Shaping a nanobody against a Brassiceae C2 domain-containing protein

Exposed aromatic rings offer a binder something to cover, but charged and polar groups beside them need partners if they lose their water. This site on a C2 domain-containing protein from Brassiceae posed that problem, with phenylalanines and aliphatic side chains lying among lysines, amides and a glutamate.

Target sequence: MDAEGKAEGKRVQEAASTELVVDIYQGFTIDERDLTQPSKDPGYYRVLVWIDGKDVHGTKVVKSFVGFHQFNERLVIDLHSFDYKYIYIELQRGACFKDPGTSNGTVVMGRAKIRLPPWNSCNKFAFKANLIGLNSDPCVVAKGYLNVSMYLHRYRA

Starting nanobody sequence: EVQLLESGGGEVQPGGSLRLSCAASGFTLSDYMMSWYRQAPGKQREWVSVIPPDGNTFYAESVKGRFTISRDNAKNTLYLQMSSLRAEDTAVYYCAKLDVDLSSKKNSLKVYWGQGTLVTVKP

Co-folded model of the target and the binder:
């Protein structure tokens, strides 16, 4: 059966709209240099979340010392299809987030790939999302974590 | 008044083990990022391990797999279990409270240090 064309009219009638509610709480990133000689100036961090790359959601920028982050922010993502399996999370550090693009002083600290809640679930799922670095190291090394919860919210449009 | 009192240091043979303790008073230890640092003779102080309030633990690469940070909230005490000790682990070990204050217009980090406990690993 073609998953993209499956019962689109019937889906609208039975589950008019579905959104993913993602809460990003605290996080920690390992930076031995910063931990060894803690800066008097904070670092600036944000979290990006997406499902298909065309609809990227971001937290506000937070100030952090010694790699301990307190985001405490809710993101709401519209789900346009039943085909989604994963949500992607990326923690960034930036000298300035005013400039467009990621090449202007923005560093990716780590990413997580997390399975979405079961399509018909009403449950809230809370967990620690381990952040994996993007370097070419042959051993996968955790760079930190984010405390996250998520659930599906259904509503009629 | 914040006080940090380290104990448990001493001399040990290579491959041996020690457990360091840091008794904290004047604050609730589990509400803060707590850390171990060390300073070898003639060298700069370096970070060893940290435990944030949520209880997750992290280690410097040089000690990963050999050292374990933990805490006992009922005793308000931080621990560092050291095993497979090497000569390069010889240092004064310090307990630290990493106090982040973002509530004032002076964003600040204040680090409170203990007086240290000496660990010597004999050649």
């Amino acid at each position: 059966m073609d998953a993209e064309g499956k019962a689109e009219g019937k889906r609208v009638q039975e589950a008019a709209s579905t959104e993913l509610v993602v809460d990003i709480y605290q996080g920690f990133t390992i930076d031995e240099r910063d931990l060894t000689q803690p800066s008097k100036d904070p670092g600036y961090y944000r979290v990006l979340v997406w499902i298909d790359g065309k609809d990227v959601h971001g937290t506000k920028v937070v100030k952090s010392f010694v790699g301990f982050h307190q985001f405490n922010e809710r993101l709401v993502i519209d789900l346009h299809s039943f085909d989604y399996k994963y949500i992607y999370i990326e923690l960034q550090r930036g000298a300035c987030f005013k400039d467009p693009g990621t090449s202007n002083g923005t560093v990716v600290m780590g990413r997580a790939k997390i399975r979405l809640p079961p399509w018909n679930s009403c449950n809230k799922f809370a967990f620690k999302a381990n952040l994996i670095g993007l370097n070419s190291d042959p051993c996968v090394v955790a760079k930190g974590y984010l405390n996250v919860s998520m659930y599906l919210h259904r509503y009629r449009a | 008044e914040v006080q940090l009192l380290e104990s448990g240091g001493g001399e040990v043979q290579p491959g041996g083990s020690l457990r360091l303790s840091c008794a904290a008073s004047g604050f609730t230890l589990s509400d803060y990022m707590m850390s171990w640092y060390r300073q070898a003779p003639g060298k700069q102080r370096e970070w060893v391990s940290v435990i944030p309030p949520d209880g997750n633990t992290f280690y410097a690469e040089s000690v990963k797999g050999r050292f374990t940070i933990s805490r006992d909230n009922a005793k308000n005490t931080l621990y560092l279990q050291m095993s497979s000790l090497r000569a390069e682990d010889t240092a004064v070990y310090y307990c630290a409270k990493l106090d982040v204050d973002l509530s004032s217009k002076k964003n600040s980090l204040k680090v409170y240090w203990g007086q240290g406990t000496l660990v010597t690993v004999k050649p």

Every structure here, like every gain, loss or tie, was computed rather than measured. Residues are numbered sequentially along each chain, not by an antibody scheme.

In the starting model, binder Met33 in CDR1 and Val50, Pro52 and Phe58 in CDR2 gathered around target Phe28. Binder Asp54 and Asn56 supplied hydrogen bonds nearby, framework residues Tyr37 and Trp47 met target Leu35, and CDR3 lay against target Phe65. A script chose the mutations, and each candidate was built on and compared with the baseline, the best design up to that point.

1. The candidate p.Val100Asn/p.Leu109Trp was predicted to impair binding severely. Both original CDR3 residues had rested on target Phe65, with Leu109 also reaching target Pro38, but the mutant could not be placed reliably. A polar amide may have suited this greasy patch poorly, or the indole may have been too large. The starting design remained the baseline.

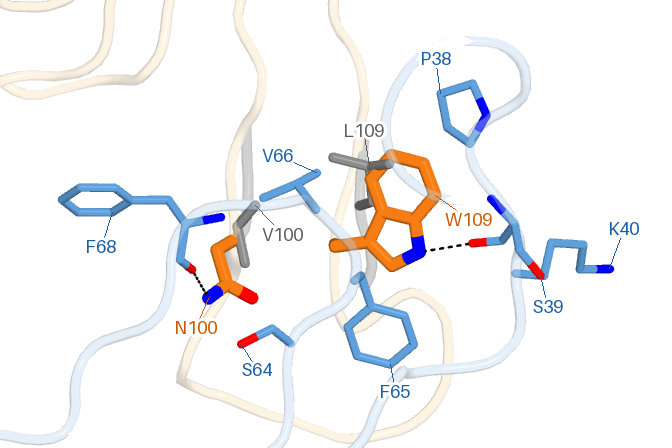
Close-up of p.Val100Asn/p.Leu109Trp near target Pro38, Phe65 and Val66, with old side chains in gray, new ones in orange and target residues in blue. Dashes in these pictures mark polar contacts in a single prediction; the text goes by what most predictions agree on, which may be fewer bonds.

2. With p.Pro52Tyr/p.Leu98Met, the nanobody was predicted to bind far more weakly, and the pair was dropped. Binder Pro52 had sat against target Phe28 and Phe68, while Leu98 in CDR3 only grazed target Val66. No dependable model emerged, so crowding by a large tyrosine in place of a compact proline was only a possible explanation.

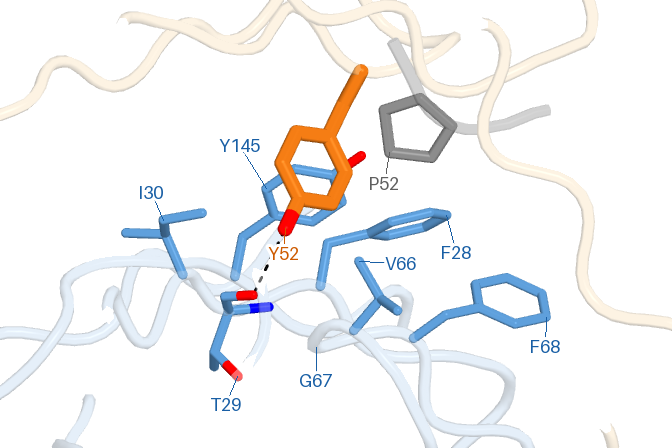
The p.Pro52Tyr mutation beside target Phe28, Phe68 and Tyr145.

3. The pair p.Pro52Leu/p.Asn56Gly was predicted to be harmless but no real help, leaving the baseline unchanged. Binder Leu52 kept target Phe28 and exchanged Phe68 for Tyr145. Glycine gave up the hydrogen bond from binder Asn56 to target Lys128, while binder Asp54 formed a salt bridge with that lysine and lost its bond to target Asn147. Gains and losses apparently cancelled.

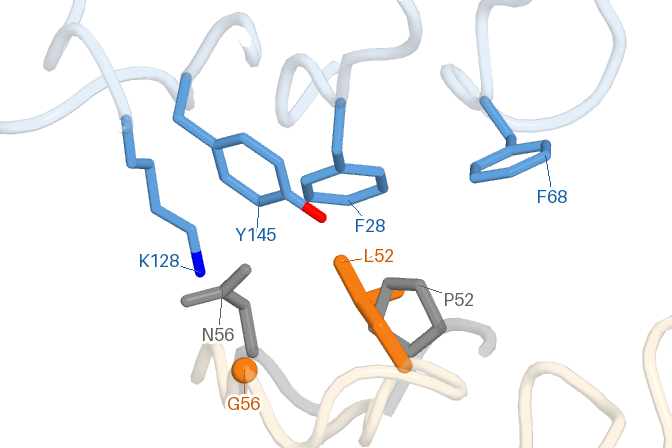
The p.Pro52Leu/p.Asn56Gly mutations with target Phe28, Phe68, Lys128 and Tyr145.

4. In CDR2, p.Asp54His/p.Asn56Ile was predicted to leave binding about the same and was not adopted. The original hydrogen bonds to target Tyr145, Asn147 and Lys128 gave way to a backbone hydrogen bond between binder His54 and Lys128. Binder Ile56 merely brushed target Asn130 and Tyr145. This polar network seemed replaceable, perhaps because new packing elsewhere, such as binder Trp47 on target Ile30, compensated.

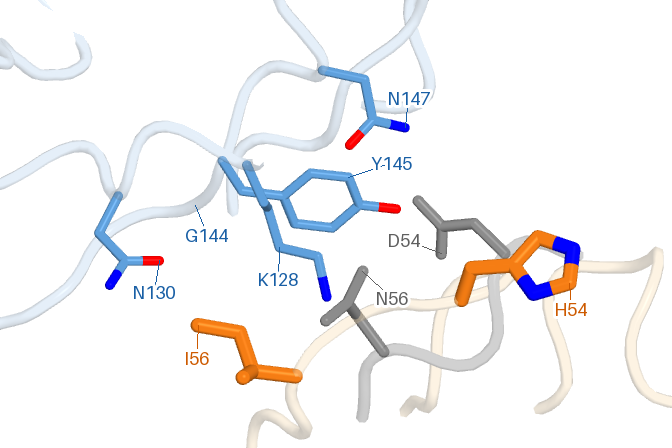
The p.Asp54His/p.Asn56Ile mutations near target Lys128, Asn130, Tyr145 and Asn147.

5. The candidate p.Leu98Val/p.Asn107Phe was far inferior by the score and was discarded. Binder Leu98 had lightly touched target Val66, and Asn107 in CDR3 had leaned on target Phe65. Two phenyl rings can pack well, but only if the loop positions them suitably. Without a trustworthy mutant structure, neither mutation could be singled out.

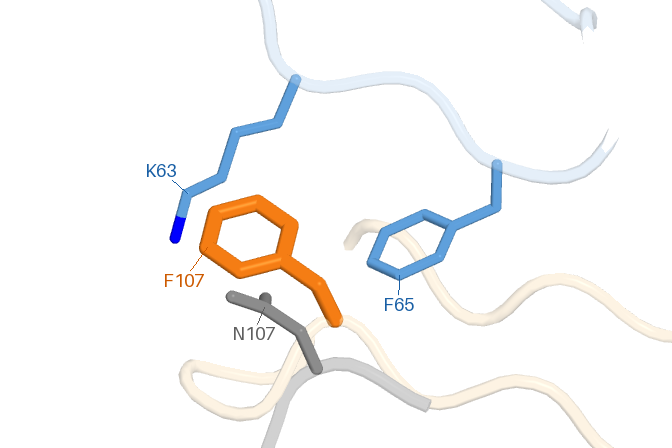
The p.Asn107Phe mutation beside target Lys63 and Phe65.

6. Introducing p.Pro52Leu/p.Asn56Ser was predicted to be neutral, so the baseline stood. The hydroxyl-bearing binder Ser56 preserved a hydrogen bond to target Lys128, and binder Leu52 again exchanged target Phe68 for Tyr145. Binder Asp54 gained the salt bridge to Lys128, while Val50 and Pro53 lost their aromatic partners. Alongside Leu52, serine offered no evident advantage over glycine.

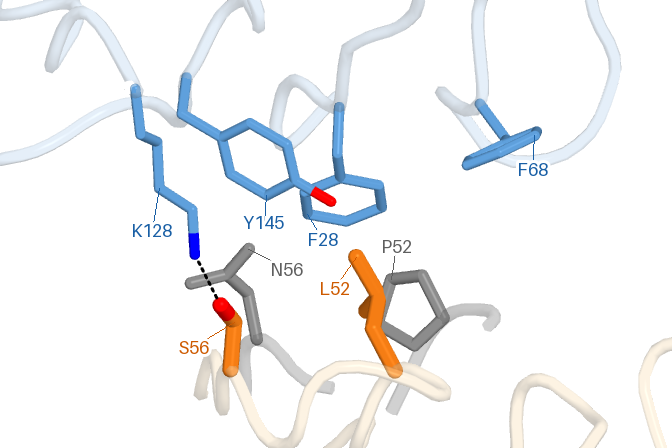
The p.Pro52Leu/p.Asn56Ser mutations among target Phe28, Phe68, Lys128 and Tyr145.

7. The mutations p.Phe58Ile/p.Leu102Gln were predicted to destabilize the complex greatly and were rejected. Binder Phe58 had spanned target Phe28, Ile30, Gly144 and Tyr145, and Leu102 in CDR3 had covered part of target Phe65. The mutant's position was uncertain. Losing a broad, flat ring could have explained the result, as could making a hydrophobic contact polar.

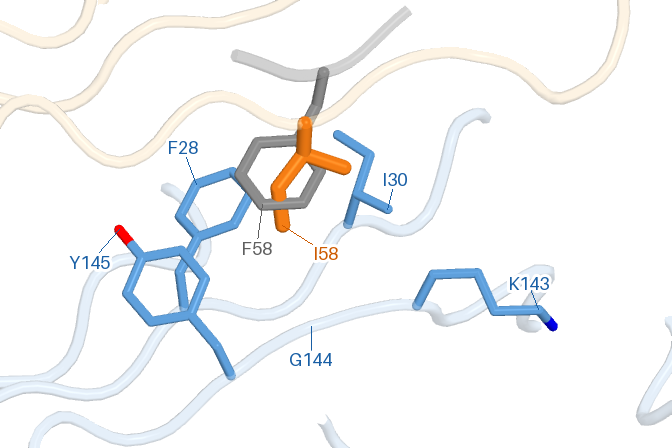
The p.Phe58Ile mutation with target Phe28, Ile30, Gly144 and Tyr145.

8. The combination p.Asn56Tyr/p.Ser108Trp was predicted to be very harmful and was set aside. Binder Asn56 had hydrogen-bonded to target Lys128 and lain against Tyr145, whereas Ser108 in CDR3 skimmed target Phe65. One or both large rings may have been hard to accommodate, although no reliable arrangement was available to show it.

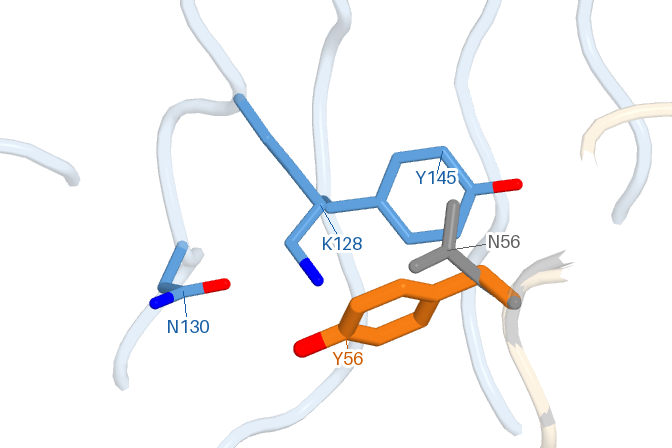
The p.Asn56Tyr mutation near target Lys128, Asn130 and Tyr145, with the variant overlaid on the earlier design's pose.

9. The candidate p.Leu98Phe/p.Val100Ile was predicted to improve binding and became the baseline. Binder Phe98 settled against target Val66, which leucine had scarcely reached, and binder Ile100 maintained the contact with target Phe65. Both mutations enlarged side chains that were already hydrophobic, plausibly filling space over a nonpolar surface. Their separate contributions were not resolved.

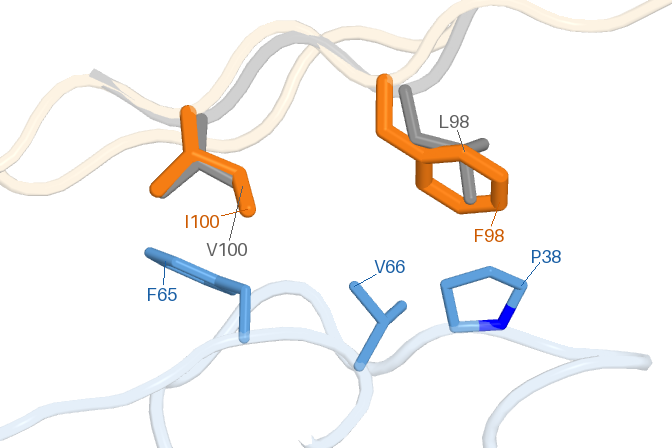
The p.Leu98Phe/p.Val100Ile mutations beside target Pro38, Phe65 and Val66.

10. With p.Pro52Tyr/p.Asn56Gly, the nanobody was predicted to bind more weakly, and the baseline was retained. Binder Tyr52 touched target Phe28 but not Phe68, and Gly56 lacked the bond to target Lys128. Binder Met33 and Val50 also came away from Phe28. Because Gly56 had been tolerated with Leu52, albeit on an earlier baseline, tyrosine was the likelier cause.

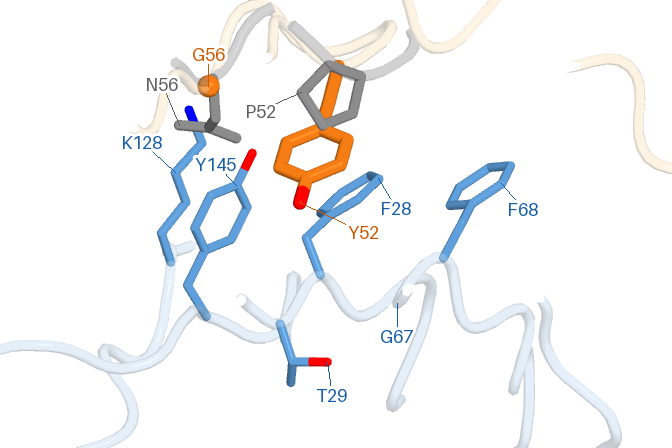
The p.Pro52Tyr/p.Asn56Gly mutations with target Phe28, Phe68, Lys128 and Tyr145.

11. In CDR3, p.Ser104Pro/p.Ser108Arg was predicted to stabilize the complex, and both mutations entered the baseline. The contacts did not explain the gain: binder position 104 had no lasting target partner before or after, and position 108 still only grazed target Phe65. Proline restricts the backbone and might have favored a useful loop shape.

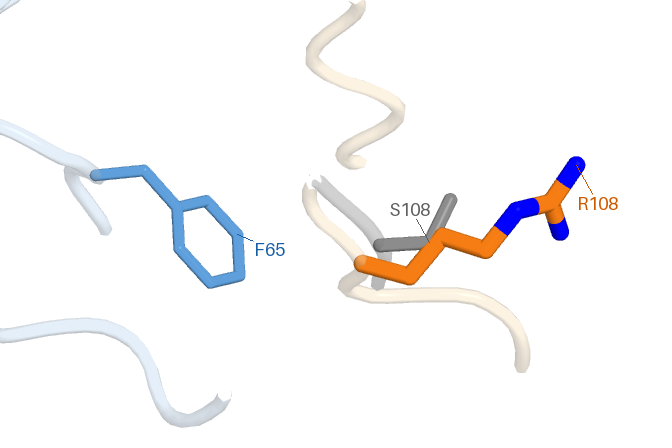
The p.Ser108Arg mutation near target Phe65.

12. The pair p.Leu102Glu/p.Arg108Phe was predicted to impair binding greatly and was not kept. In this baseline, binder Leu102 lay against target Lys63 and Phe65. Glutamate held neither, despite the lysine's opposite charge. Binder Phe108 reached target Lys40 and binder Phe98 gained target Pro38, but these additions may have counted for less than the lost leucine packing.

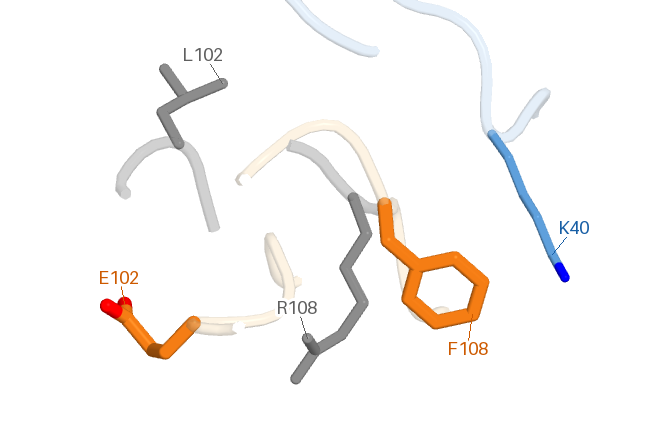
The p.Leu102Glu/p.Arg108Phe mutations and target Lys40, with the old binder overlaid on the new pose.

13. The candidate p.Ile100Glu/p.Arg108Ile was inferior by the score, so the baseline held. Binder Glu100 stayed on target Phe65 and hydrogen-bonded to the backbone of Phe65 and Val66, but lost isoleucine's contact with Phe68. Binder Ile108 remained marginal, and binder Glu61 lost its backbone bond to target Glu32. Stripping water from a carboxylate may have cost more than the new hydrogen bonds returned.

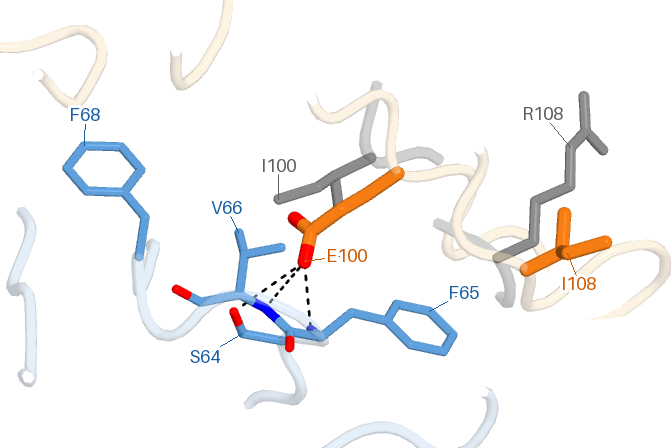
The p.Ile100Glu/p.Arg108Ile mutations near target Phe65, Val66 and Phe68.

14. Introducing p.Phe98Ile/p.Arg108Gly was predicted to make little difference, and the baseline stayed. Binder Ile98 only brushed target Leu35 and Val66, while binder Leu109 picked up Val66, perhaps making up for the missing ring. Binder Gly108 skimmed target Phe65 as arginine had. Neither Phe98 nor Arg108 therefore appeared indispensable, at least when replaced together.

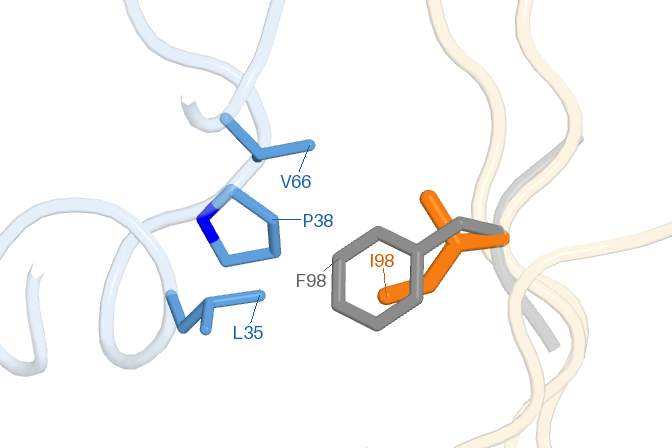
The p.Phe98Ile mutation with target Leu35, Pro38 and Val66.

15. The mutations p.Asn56Thr/p.Ile100Val were predicted to be harmful and were dropped. Binder Thr56 reproduced asparagine's contacts with target Lys128 and Tyr145, although binder Asp54 lost its bond to target Asn147. Binder Val100, a carbon smaller than isoleucine, no longer stayed against target Phe65 or Phe68. This suggested that reach mattered at position 100, without excluding an effect of threonine.

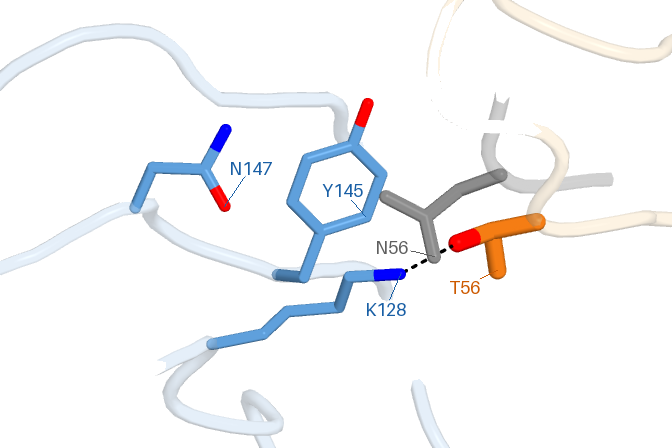
The p.Asn56Thr mutation beside target Lys128, Tyr145 and Asn147.

16. With p.Phe98Leu/p.Pro104Arg, the nanobody was predicted to bind much more weakly, and the baseline was unchanged. Binder Leu98 lost target Val66, and position 104 still had no persistent partner. Since weaker packing by Ile98 had been tolerated, that loss seemed an incomplete explanation. Removing the proline or adding a charge may also have altered the loop.

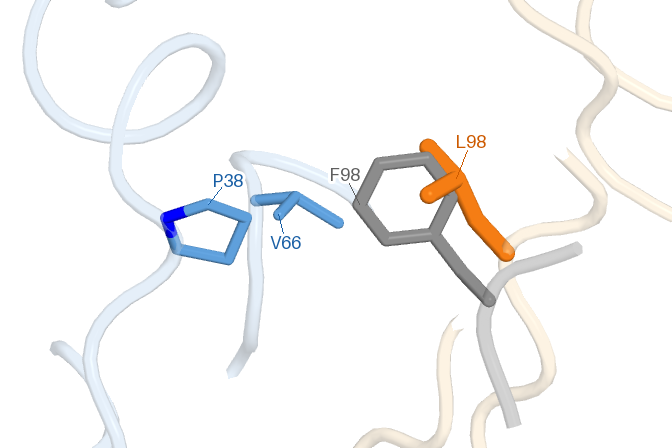
The p.Phe98Leu mutation near target Pro38 and Val66.

17. The candidate p.Pro52Leu/p.Val111Ile was predicted to bind more tightly and became the baseline. Binder Leu52 retained proline's contacts with target Phe28 and Phe68, while Ile111 in CDR3 reached target Pro38, where valine had made no lasting contact. The added packing was a plausible source of the gain, given that earlier Leu52 candidates were neutral, but neither mutation was tested alone.

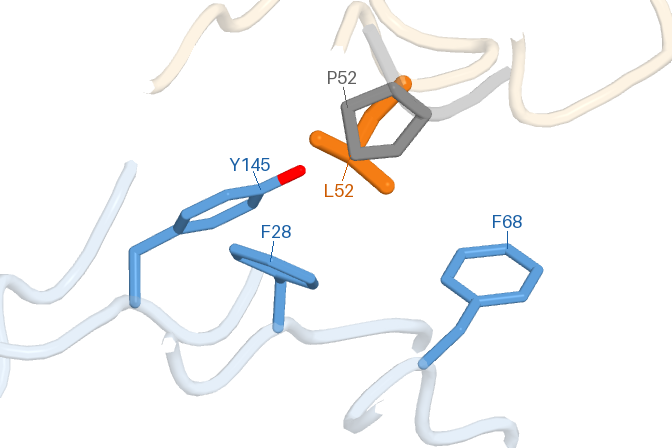
The p.Pro52Leu mutation with target Phe28, Phe68 and Tyr145.

Candidate 17 was the best design overall and was far superior to the start by the score. It carried p.Pro52Leu/p.Leu98Phe/p.Val100Ile/p.Ser104Pro/p.Ser108Arg/p.Val111Ile, and its interface was modelled with confidence.

Final nanobody sequence: EVQLLESGGGEVQPGGSLRLSCAASGFTLSDYMMSWYRQAPGKQREWVSVILPDGNTFYAESVKGRFTISRDNAKNTLYLQMSSLRAEDTAVYYCAKFDIDLSPKKNRLKIYWGQGTLVTVKP

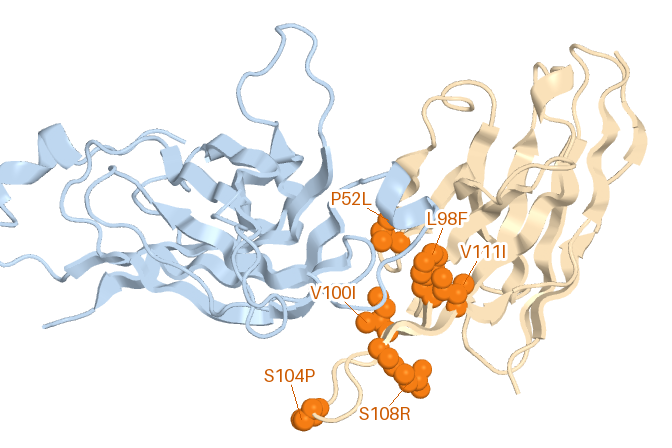
The whole final complex, with the target in pale blue, the binder in pale orange and side chains that differ from the start as orange spheres.

The predictions favored well-fitted hydrophobic cover over the target's phenylalanines and their neighbors. In CDR3, that meant binder Ile100, Leu102 and Leu109 around target Phe65, Phe98 on target Val66 (with isoleucine tolerated in one pairing), and Ile111 on target Pro38. Binder Pro104 may have supported the loop indirectly. Around target Phe28, the favored arrangement kept binder Met33, Val50 and the broad ring of Phe58, with leucine or proline at position 52. Framework Tyr37 and Trp47 covered target Leu35, although they were never varied.

At the polar edge, binder Asp54 and Asn56 bonded to target Tyr145, Asn147 and Lys128, yet several replacements there were tolerated. The predictions disfavored candidates with polar or acidic residues at binder positions 100 or 102, tyrosine at 52, isoleucine at 58, or new aromatic rings at 56 and 107 through 109, though each warning came from paired mutations. Overall, they favored modest enlargement of existing nonpolar side chains next to nonpolar target surface.